# Reading nanobody mutations at an HMA domain interface

The target is an HMA domain-containing protein from Cuscuta sect. Cleistogrammica, and the sequence used here may be a single domain of it.

Target sequence: MSNHEVCGMEMRINLDCPACCKKMDRILLRMKEIEKRKIDGKNNMVVVCGRFDYAEVAIKIRKKMRRRVEILDVQMFTAQPE

The site spans several strands and nearby loops, including the C-terminal tail. The binder is a nanobody (VHH) of 120 residues.

Starting design: EVQLVESGGGLVQPGGSLRLSCTTSTSISSIFNTGWYRQAPGKQRELVASILLRTRINYADSMKGRFTISRDNARNTVFLEMNNLTTEDTAVYYCNAEVFLTRGGTQDYWGQGTQVTVSS

The predicted pose of the binder on its target:
């Protein structure tokens, strides 16, 4: 994947407690391919962006959280030169 | 660099309406998050409305039902339609875009702001 193309993925995942939200945050922080993340536990939503294969990322998250991951949307973006 | 230009502010009476516009120098294809913030005198800047990943719209609770964010992708323009304005809506309104960078991550860009004054 070229460094000009960024994948953004929105997922639905059950985040029914603060500990689950903290676990999600730690997992995403350790994944180097994730450059931006937003976790909305209230709405059971996680957004991740970066230069990655979205299916591989979703599988990693499912395995680490041991919870079903539903991919709601995948979009491609073009990065700007600094 | 990304440039943002706001327009549409002004003086309006209570109960009135305004539409703010923000034109960006970059395509929506580069934008992670965009929206409107406002800052009243003596207060911290606060979110009004945003669009995340081109489609997910969020409103601050106090603006729900009165304000509408939208955009015209062909014109690289984001709008804020404000209805039923009160004196408490008086503030400088800022357009924001959070843009993906080739080096990784994102960077925030801000417009200079447009004044909205609600007064009888």
């Amino acid at each position: 994947m070229s460094n000009h193309e960024v994948c953004g993925m929105e997922m639905r995942i059950n985040l029914d407690c603060p500990a689950c939200c903290k676990k999600m945050d730690r997992i995403l922080l350790r994944m180097k391919e994730i450059e931006k993340r937003k976790i909305d536990g209230k709405n059971n939503m996680v957004v991740v962006c970066g230069r990655f294969d979205y299916a591989e990322v979703a599988i990693k998250i499912r395995k680490k959280m041991r919870r079903r991951v539903e991919i709601l949307d995948v979009q491609m973006f073009t990065a700007q030169p600094e | 660099e990304v440039q943002l230009v706001e327009s549409g502010g002004g003086l309006v009476q209570p109960g009135g309406s305004l539409r703010l516009s923000c034109t960006t120098s970059t395509s929506i294809s580069s934008i992670f998050n965009t929206g409107w913030y406002r800052q009243a005198p003596g207060k911290q800047r606060e979110l009004v409305a945003s669009i995340l990943l081109r489609t997910r719209i969020n409103y601050a609770d106090s603006m729900k039902g009165r304000f509408t964010i939208s955009r015209d992708n062909a014109r690289n323009t984001v709008f804020l339609e404000m209805n039923n304005l009160t004196t408490e809506d008086t503030a400088v309104y800022y357009c924001n875009a959070e843009v993906f960078l080739t080096r990784g991550g994102t960077q925030d860009y801000w417009g200079q702001g447009t004044q909205v004054t609600v007064s009888s």

The structures, and the binding outcomes drawn from them, are all computed rather than measured. Numbering runs sequentially along each chain and follows no antibody scheme.

The target's strands offer nonpolar Val6, Met45, Val47, Cys49 and Phe77 alongside charged Glu10, Glu35, Lys36, Lys38 and Asp40. In the starting model, the binder's CDR1 places Phe32 against target Lys36, Lys38 and Cys49, and CDR2 reaches target Glu10, Val47 and Gln75. CDR3 sets Phe100 against target Val6, Cys49, Phe77 and Ala79, then follows the target's tail to Glu82.

Every mutation is in the binder. Each variant is built on the current lead, meaning the best design so far, and is compared with it.

## Ser30Arg + Thr55Val

Ser30Arg + Thr55Val is a probable impairment of predicted binding. Ser30 hydrogen-bonds to target Gln80 and the backbone of target Thr78, whereas Arg30 only lies against them. Position 55 hardly meets the target in either form. Arginine's packing may be too little to repay the lost bonds, and the starting design remains the current lead.

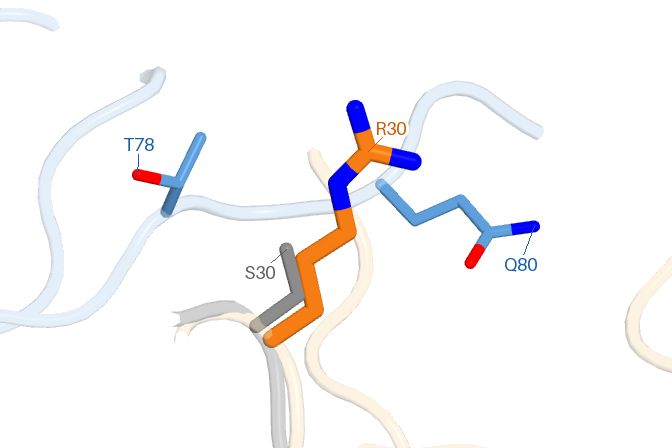
Ser30Arg beside target Thr78 and Gln80, with the old side chain in gray, the new one in orange and target residues in blue. These views use one predicted model apiece and draw its polar contacts as dashes; the text follows the consensus of the predictions, so the two can differ.

## Arg103Val + Gly104Ala

Judged against the current lead, the modelled hold of Arg103Val + Gly104Ala is neither firmer nor looser. Val103 replaces a salt bridge to target Glu82 with simple packing, and the new methyl group at 104 brings contact with target Glu35. Loss and gain may cancel. Neither mutation is kept.

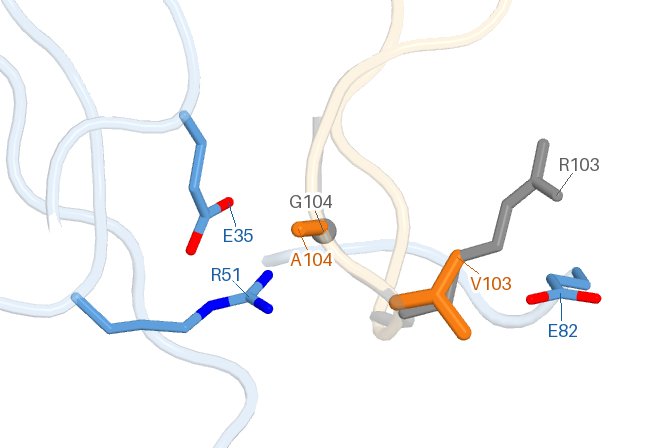
Arg103Val + Gly104Ala with target Glu35, Arg51 and Glu82.

## Thr26Asp + Arg56Asn

When Thr26Asp + Arg56Asn is introduced, the predicted complex is about as tight as before. Asp26 preserves a hydrogen bond to target Gln80. Asn56 gives up a salt bridge with target Glu10 and contact with target Met45, but hydrogen-bonds to target Lys38. That salt bridge therefore seems replaceable, though the current lead stays.

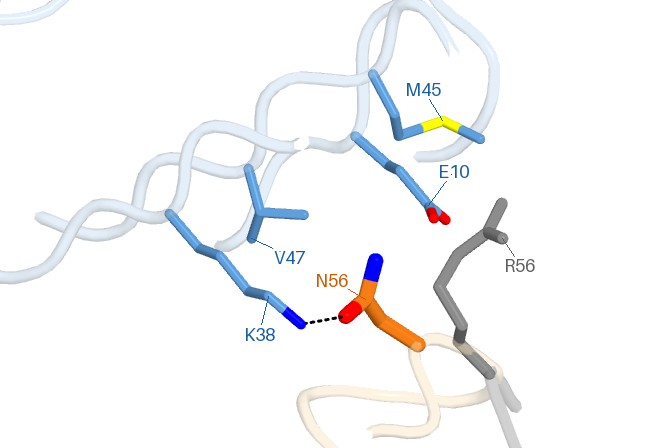
Arg56Asn with target Glu10, Lys38, Met45 and Val47.

## Arg54Pro + Thr102Val

Once Arg54Pro + Thr102Val is introduced, the nanobody is predicted to become a weaker binder. Arg54 hydrogen-bonds to target Gln75 and the backbone of target Met76, and rests on target Phe77. Proline, which cannot donate a hydrogen bond, keeps only packing against target Gln75. Val102 gains contact with the target's His4 and tail, so position 54 is the likelier cause.

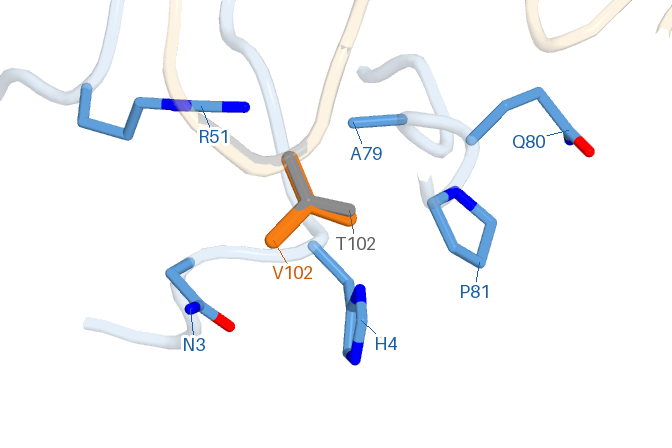
Thr102Val with target His4, Arg51, Ala79, Gln80 and Pro81.

## Arg56Gly + Leu101Ile

For Arg56Gly + Leu101Ile, the prediction is a probable impairment. Glycine loses arginine's contacts with target Glu10 and Met45 and, unlike asparagine earlier, forms no substitute bond. Hydrogen bonds from Leu53 and Arg54 to target Gln75 also disappear. Arg54 finds other partners and Ile101 reaches target Glu82, apparently without making up the difference.

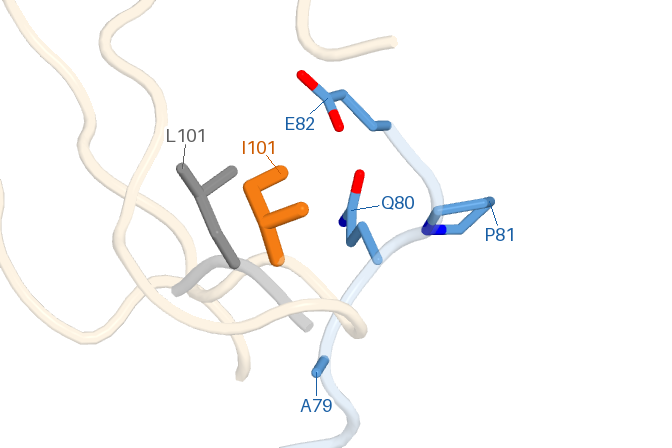
Leu101Ile with target Ala79, Gln80, Pro81 and Glu82.

## Ser30Ala + Thr102Ala + Gly104Ala

Compared with the current lead, Ser30Ala + Thr102Ala + Gly104Ala has a looser computed hold. Two hydroxyl groups go, taking with them the hydrogen bonds from Ser30 to target Thr78 and Gln80, and from the Thr102 side chain to target Gln80. Ala102 still bonds through its backbone, and Ala104 meets target Glu35. The small methyl groups probably return too little for what is removed.

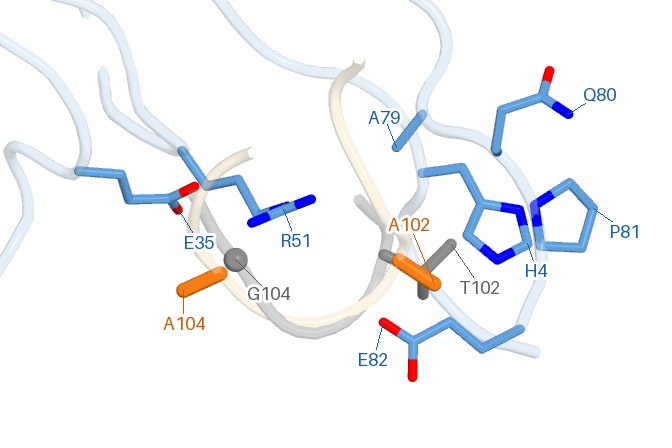
Thr102Ala + Gly104Ala with target His4, Glu35, Arg51 and Gln80.

## Ile28Val + Ser29Asn + Thr102Arg

When Ile28Val + Ser29Asn + Thr102Arg is introduced, the modelled complex is tighter. Position 28 stays at the fringe, and Asn29 keeps serine's backbone pairing with target Thr78. Arg102 retains the backbone pairing with target Gln80 and now lies along target His4, Ala79, Gln80 and Pro81. It also hydrogen-bonds to target His4, to the backbone of target Ala79 and, through its own backbone, to target Arg51.

Arginine's long stem and polar tip let it pack and bond at once, making it the likeliest contributor, although it is not tested alone. All three mutations enter the current lead.

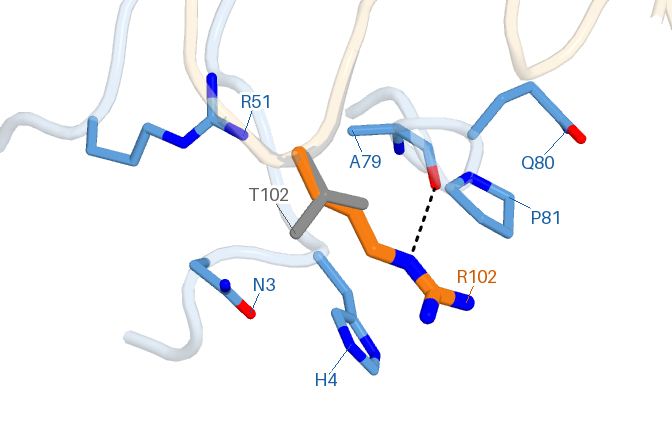
Thr102Arg with target His4, Arg51, Ala79, Gln80 and Pro81.

## Phe32Asp + Phe100Asp + Gly104Ala

With Phe32Asp + Phe100Asp + Gly104Ala, the nanobody is expected to become a far weaker binder. It cannot be placed reliably on the target, so its new contacts are unknown. The two rings it removes cover a largely nonpolar surface around target Cys49, where burying carboxylates would be costly. Gly104Ala appeared earlier in a neutral variant, which points suspicion at the aspartates.

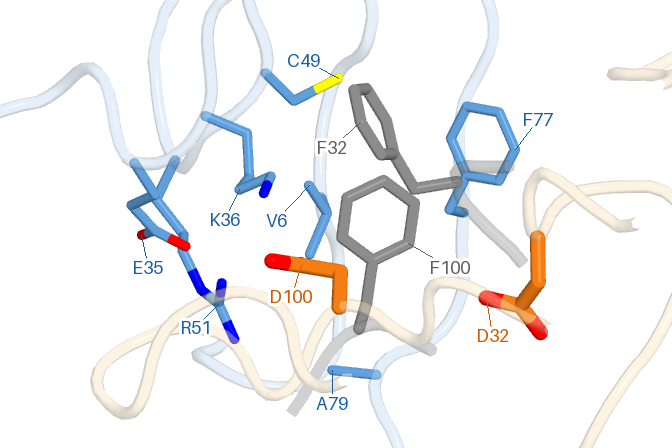
Phe32Asp + Phe100Asp laid onto the earlier design's pose, with target Val6, Lys36, Cys49 and Phe77.

## Ser30Tyr + Leu101Val

Ser30Tyr + Leu101Val is a probable improvement in computed binding. Tyr30 trades serine's hydrogen bonds for packing across target Thr78, Ala79 and Gln80. A broad ring may repay that trade better than arginine or alanine does. Val101 keeps its backbone bond to target Arg51 and adds contact with target Glu82, while target Gln80 gains a hydrogen bond from binder Tyr109 and loses one from binder Thr26. Either mutation may contribute, and both are carried forward.

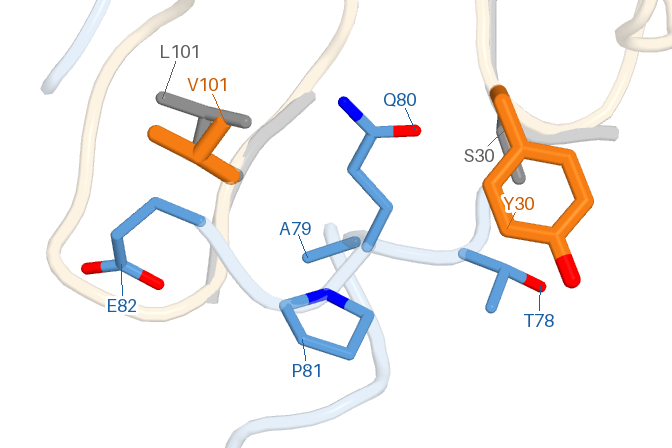
Ser30Tyr + Leu101Val with target Thr78 through Glu82.

## Phe32Trp + Arg56Tyr

Judged against the current lead, the predicted hold of Phe32Trp + Arg56Tyr is firmer. Trp32 stays on target Lys36 and Cys49, leaves target Lys38 and extends to target Arg37, Val47 and Val48. Arg56, by now salt-bridged to target Asp40, gives way to a tyrosine that hydrogen-bonds to the same residue and covers target Glu10, Met45 and Val47. Wider coverage of the strands plausibly explains the gain, though the two shares cannot be separated. Both mutations join the current lead.

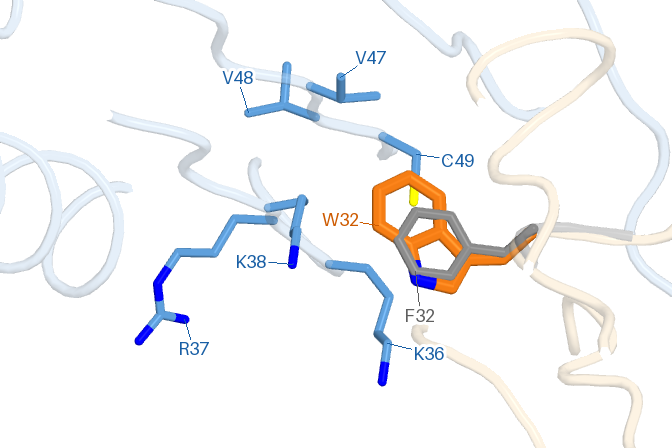
Phe32Trp with target Lys36, Arg37, Lys38, Val47, Val48 and Cys49.

## Val99Pro + Arg103Tyr

When Val99Pro + Arg103Tyr is introduced, the predicted complex is much weaker. Position 99 loses target Gln80, and position 103 loses its salt bridge with target Glu82. Backbone bonds from Phe100 to target Gln80 and from Val101 to target Arg51 also break. Since an earlier variant tolerates losing the salt bridge, distortion of CDR3 by proline is a reasonable guess.

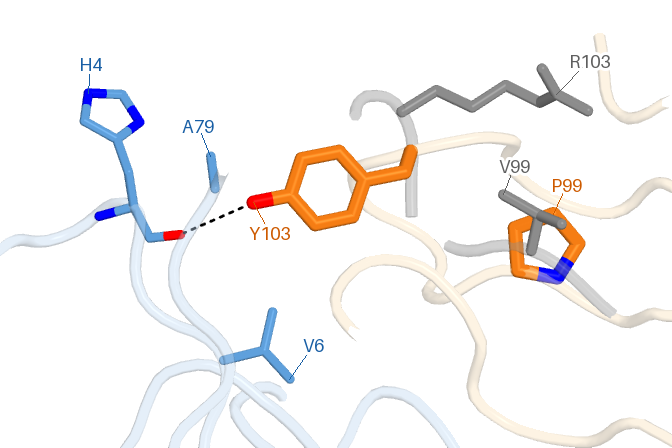
Val99Pro + Arg103Tyr, with the old binder laid onto the new pose, near target His4, Val6 and Ala79.

## Arg102Asn + Thr106Ser

Once Arg102Asn + Thr106Ser is introduced, the nanobody becomes a much weaker binder in the model. The shorter Asn102 gains a backbone bond to target Asn3 but loses the bonds to target His4, Arg51 and Ala79. Ser106 swaps packing for a hydrogen bond at target Lys36, and Trp32 slips off target Arg37, Val47 and Val48. This fits a benefit from arginine's reach at 102, without proving it.

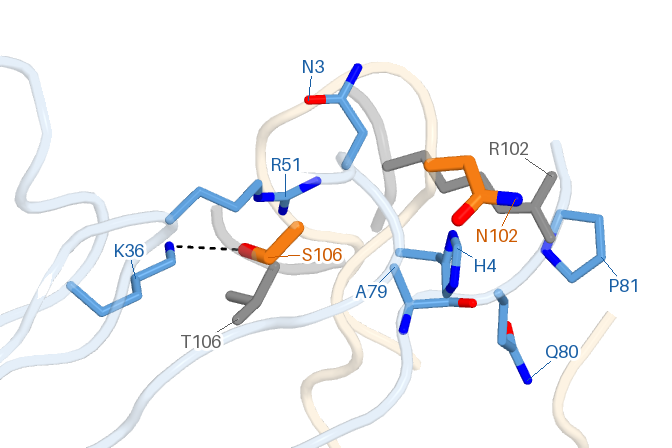
Arg102Asn + Thr106Ser with target Asn3, His4, Lys36, Arg51 and Gln80.

## Tyr30Asp + Phe100Ala + Gly104Arg

Tyr30Asp + Phe100Ala + Gly104Arg is predicted to be a severe impairment. Asp30 only grazes the stretch that tyrosine covers. Ala100 keeps its backbone pairing but no longer reaches target Cys49 or Phe77. Arg104 adds hydrogen bonds to the target backbone at Lys32 and Ile34, which seem unable to offset the loss of two aromatic rings.

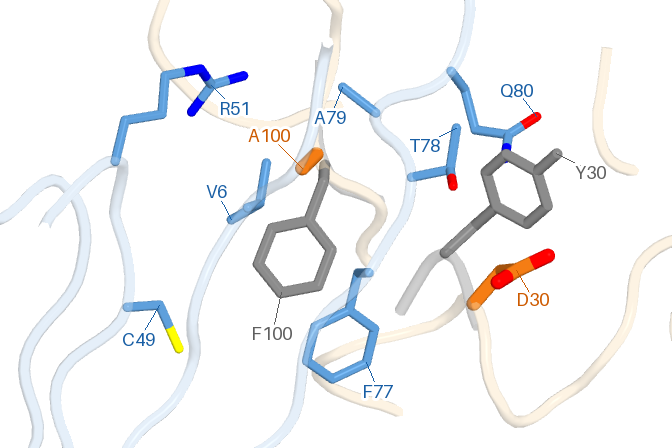
Tyr30Asp + Phe100Ala with target Val6, Cys49, Phe77, Thr78 and Gln80.

## Tyr56Phe + Gly105Asp

Beside the current lead, Tyr56Phe + Gly105Asp has a far looser modelled hold. Phe56 preserves the packing but lacks the hydroxyl that bonds to target Asp40. Asp105 loses glycine's backbone bond to target Glu35 and finds no stable partner, perhaps because the two acids repel. Asn29 also loses its pairing with target Thr78. Either mutation could be responsible.

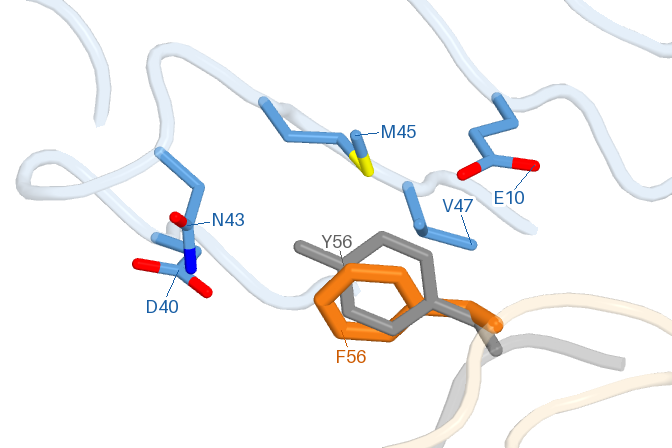
Tyr56Phe with target Glu10, Asp40, Met45 and Val47.

## Asn29Tyr + Tyr30Phe + Tyr56Phe

When Asn29Tyr + Tyr30Phe + Tyr56Phe is introduced, the computed complex is far weaker. CDR1 appears to shift register: Phe30 takes over the backbone pairing with target Thr78 and moves onto target Val6, Cys49 and Phe77, while Tyr29 lies along the tail. Phe56 again lacks the bond to target Asp40 and also leaves target Glu10, Met45 and Val47. The rearrangement may cost more than the new ring contacts supply.

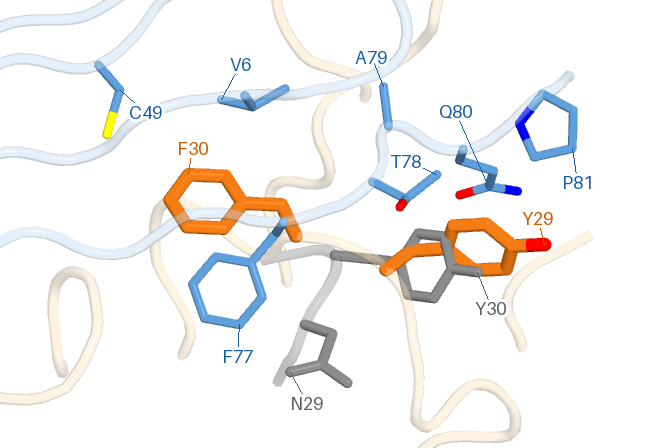
Asn29Tyr + Tyr30Phe with target Val6, Cys49 and Phe77 through Pro81.

## Asn29Ser + Trp32Ile

With Asn29Ser + Trp32Ile, the nanobody is predicted to become a much weaker binder. Ser29 restores the starting residue and still pairs with target Thr78. Ile32 reaches only target Cys49 and Phe77, abandoning most of the surface under tryptophan, and Phe100 loses contact with target Phe77. The smaller side chain at 32 is the more plausible cause.

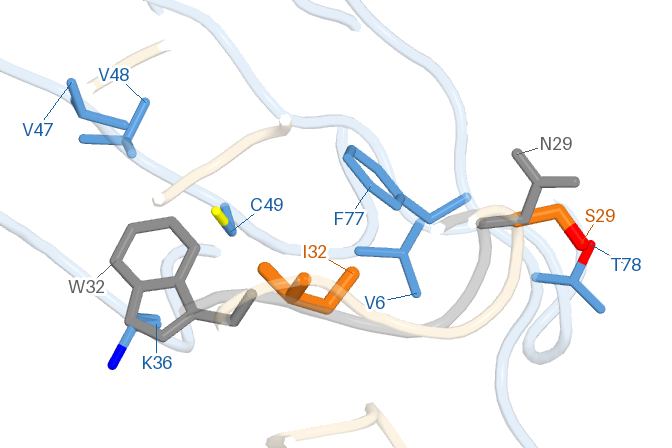
Asn29Ser + Trp32Ile with target Lys36, Val47, Cys49, Phe77 and Thr78.

## Asn29His + Thr106Asp

For Asn29His + Thr106Asp, the computed outcome is a large impairment. His29 maintains the pairing with target Thr78, and Asp106 even adds a salt bridge to target Lys36, so the local contacts do not explain the result. Elsewhere, Trp32 and Leu52 both lose target Val47, which may signal a less favorable fit on the strands.

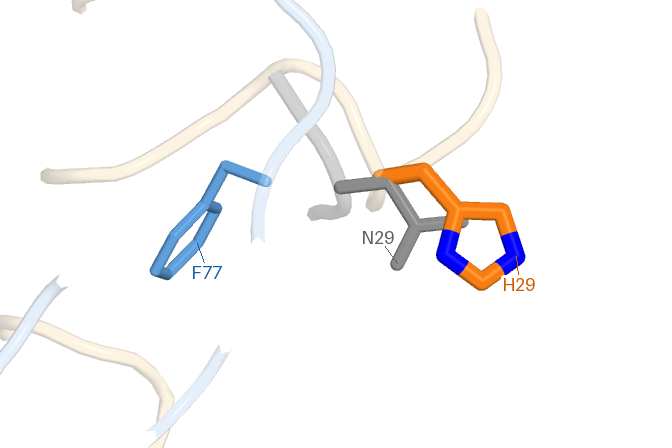
Asn29His with target Phe77.

## Arg54Val + Phe100Trp + Arg103Asn

Judged against the current lead, the expected hold of Arg54Val + Phe100Trp + Arg103Asn is far looser. No dependable binding geometry emerges, so we know only the old contacts. The arginines engage target Gln75, Met76, Phe77 and Glu82, and tryptophan may be too bulky for the place Phe100 occupies. The cause remains unresolved.

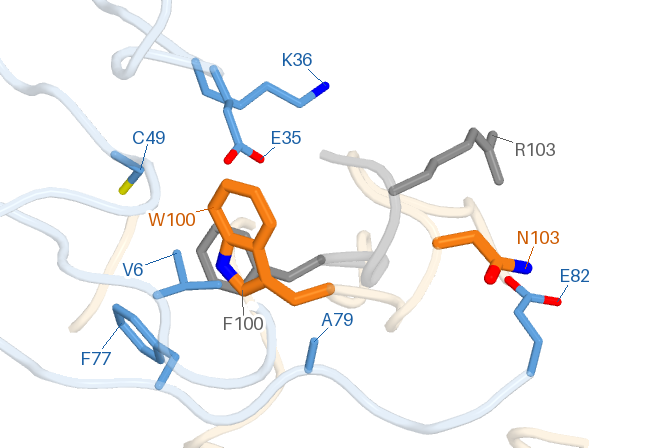
Phe100Trp + Arg103Asn with target Val6, Cys49, Phe77 and Glu82.

## Phe100Tyr + Arg103Lys

When Phe100Tyr + Arg103Lys is introduced, the modelled complex is much weaker. Tyr100 has the same partners as phenylalanine, and Lys103 touches target Glu82 without forming the salt bridge. Trp32 loses target Arg37 and Val48. A hydroxyl in nonpolar surroundings at 100 may carry a penalty, but the contacts only partly account for so large a drop.

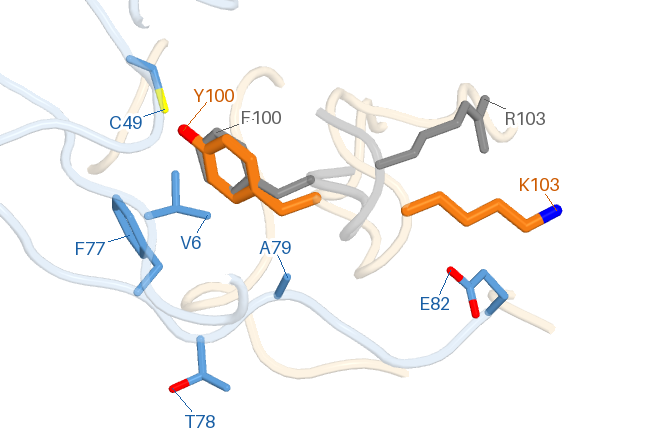
Phe100Tyr + Arg103Lys with target Val6, Cys49, Phe77, Ala79 and Glu82.

## The final design

The best design overall is the lead formed by Phe32Trp + Arg56Tyr. Relative to the start it carries Ile28Val + Ser29Asn + Ser30Tyr + Phe32Trp + Arg56Tyr + Leu101Val + Thr102Arg. Its predicted binding is far better, and its interface is modelled with confidence.

Final sequence: EVQLVESGGGLVQPGGSLRLSCTTSTSVNYIWNTGWYRQAPGKQRELVASILLRTYINYADSMKGRFTISRDNARNTVFLEMNNLTTEDTAVYYCNAEVFVRRGGTQDYWGQGTQVTVSS

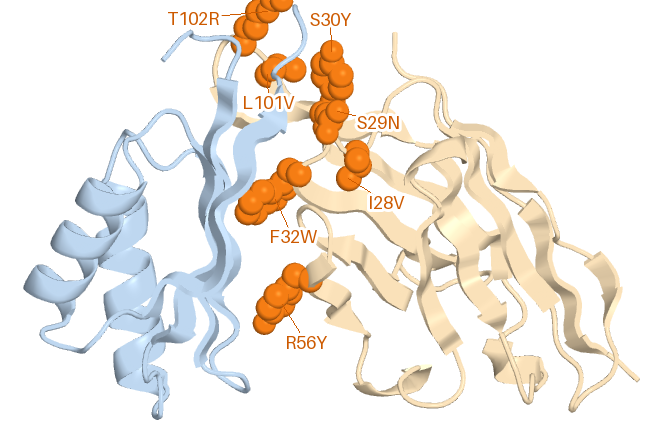
The whole final complex, with the target in pale blue, the binder in pale orange and side chains that differ from the start as orange spheres.

## What this target wants from a binder

The predictions favor aromatic coverage of the target's strands. That means phenylalanine at binder position 100 over target Val6, Cys49 and Phe77, tryptophan at 32 across target Lys36, Arg37 and Val47 to Cys49, and tyrosine at 56, where it can both pack and hydrogen-bond to target Asp40.

Toward the target's C-terminus, they favor backbone pairing from binder position 29 to target Thr78, and from 100 and 102 to target Gln80. Large side chains accompany it: binder Tyr30 lies along the tail, Arg102 links the tail to target His4, and Arg54 holds target Gln75 and Met76. The salt bridge from binder Arg103 seems more negotiable, at least in the starting design.

They disfavor variants that put acidic or smaller residues in place of the rings at binder positions 30, 32 and 100, enlarge the ring at 100, remove the hydroxyl at 56 or shorten 102. Variants with proline at 54 or 99, or aspartate at 105 or 106, also fare poorly. Because the mutations arrive in groups, each preference is an inference. Taken together, the predictions favor widening the packed surface while preserving the backbone bonds already in place.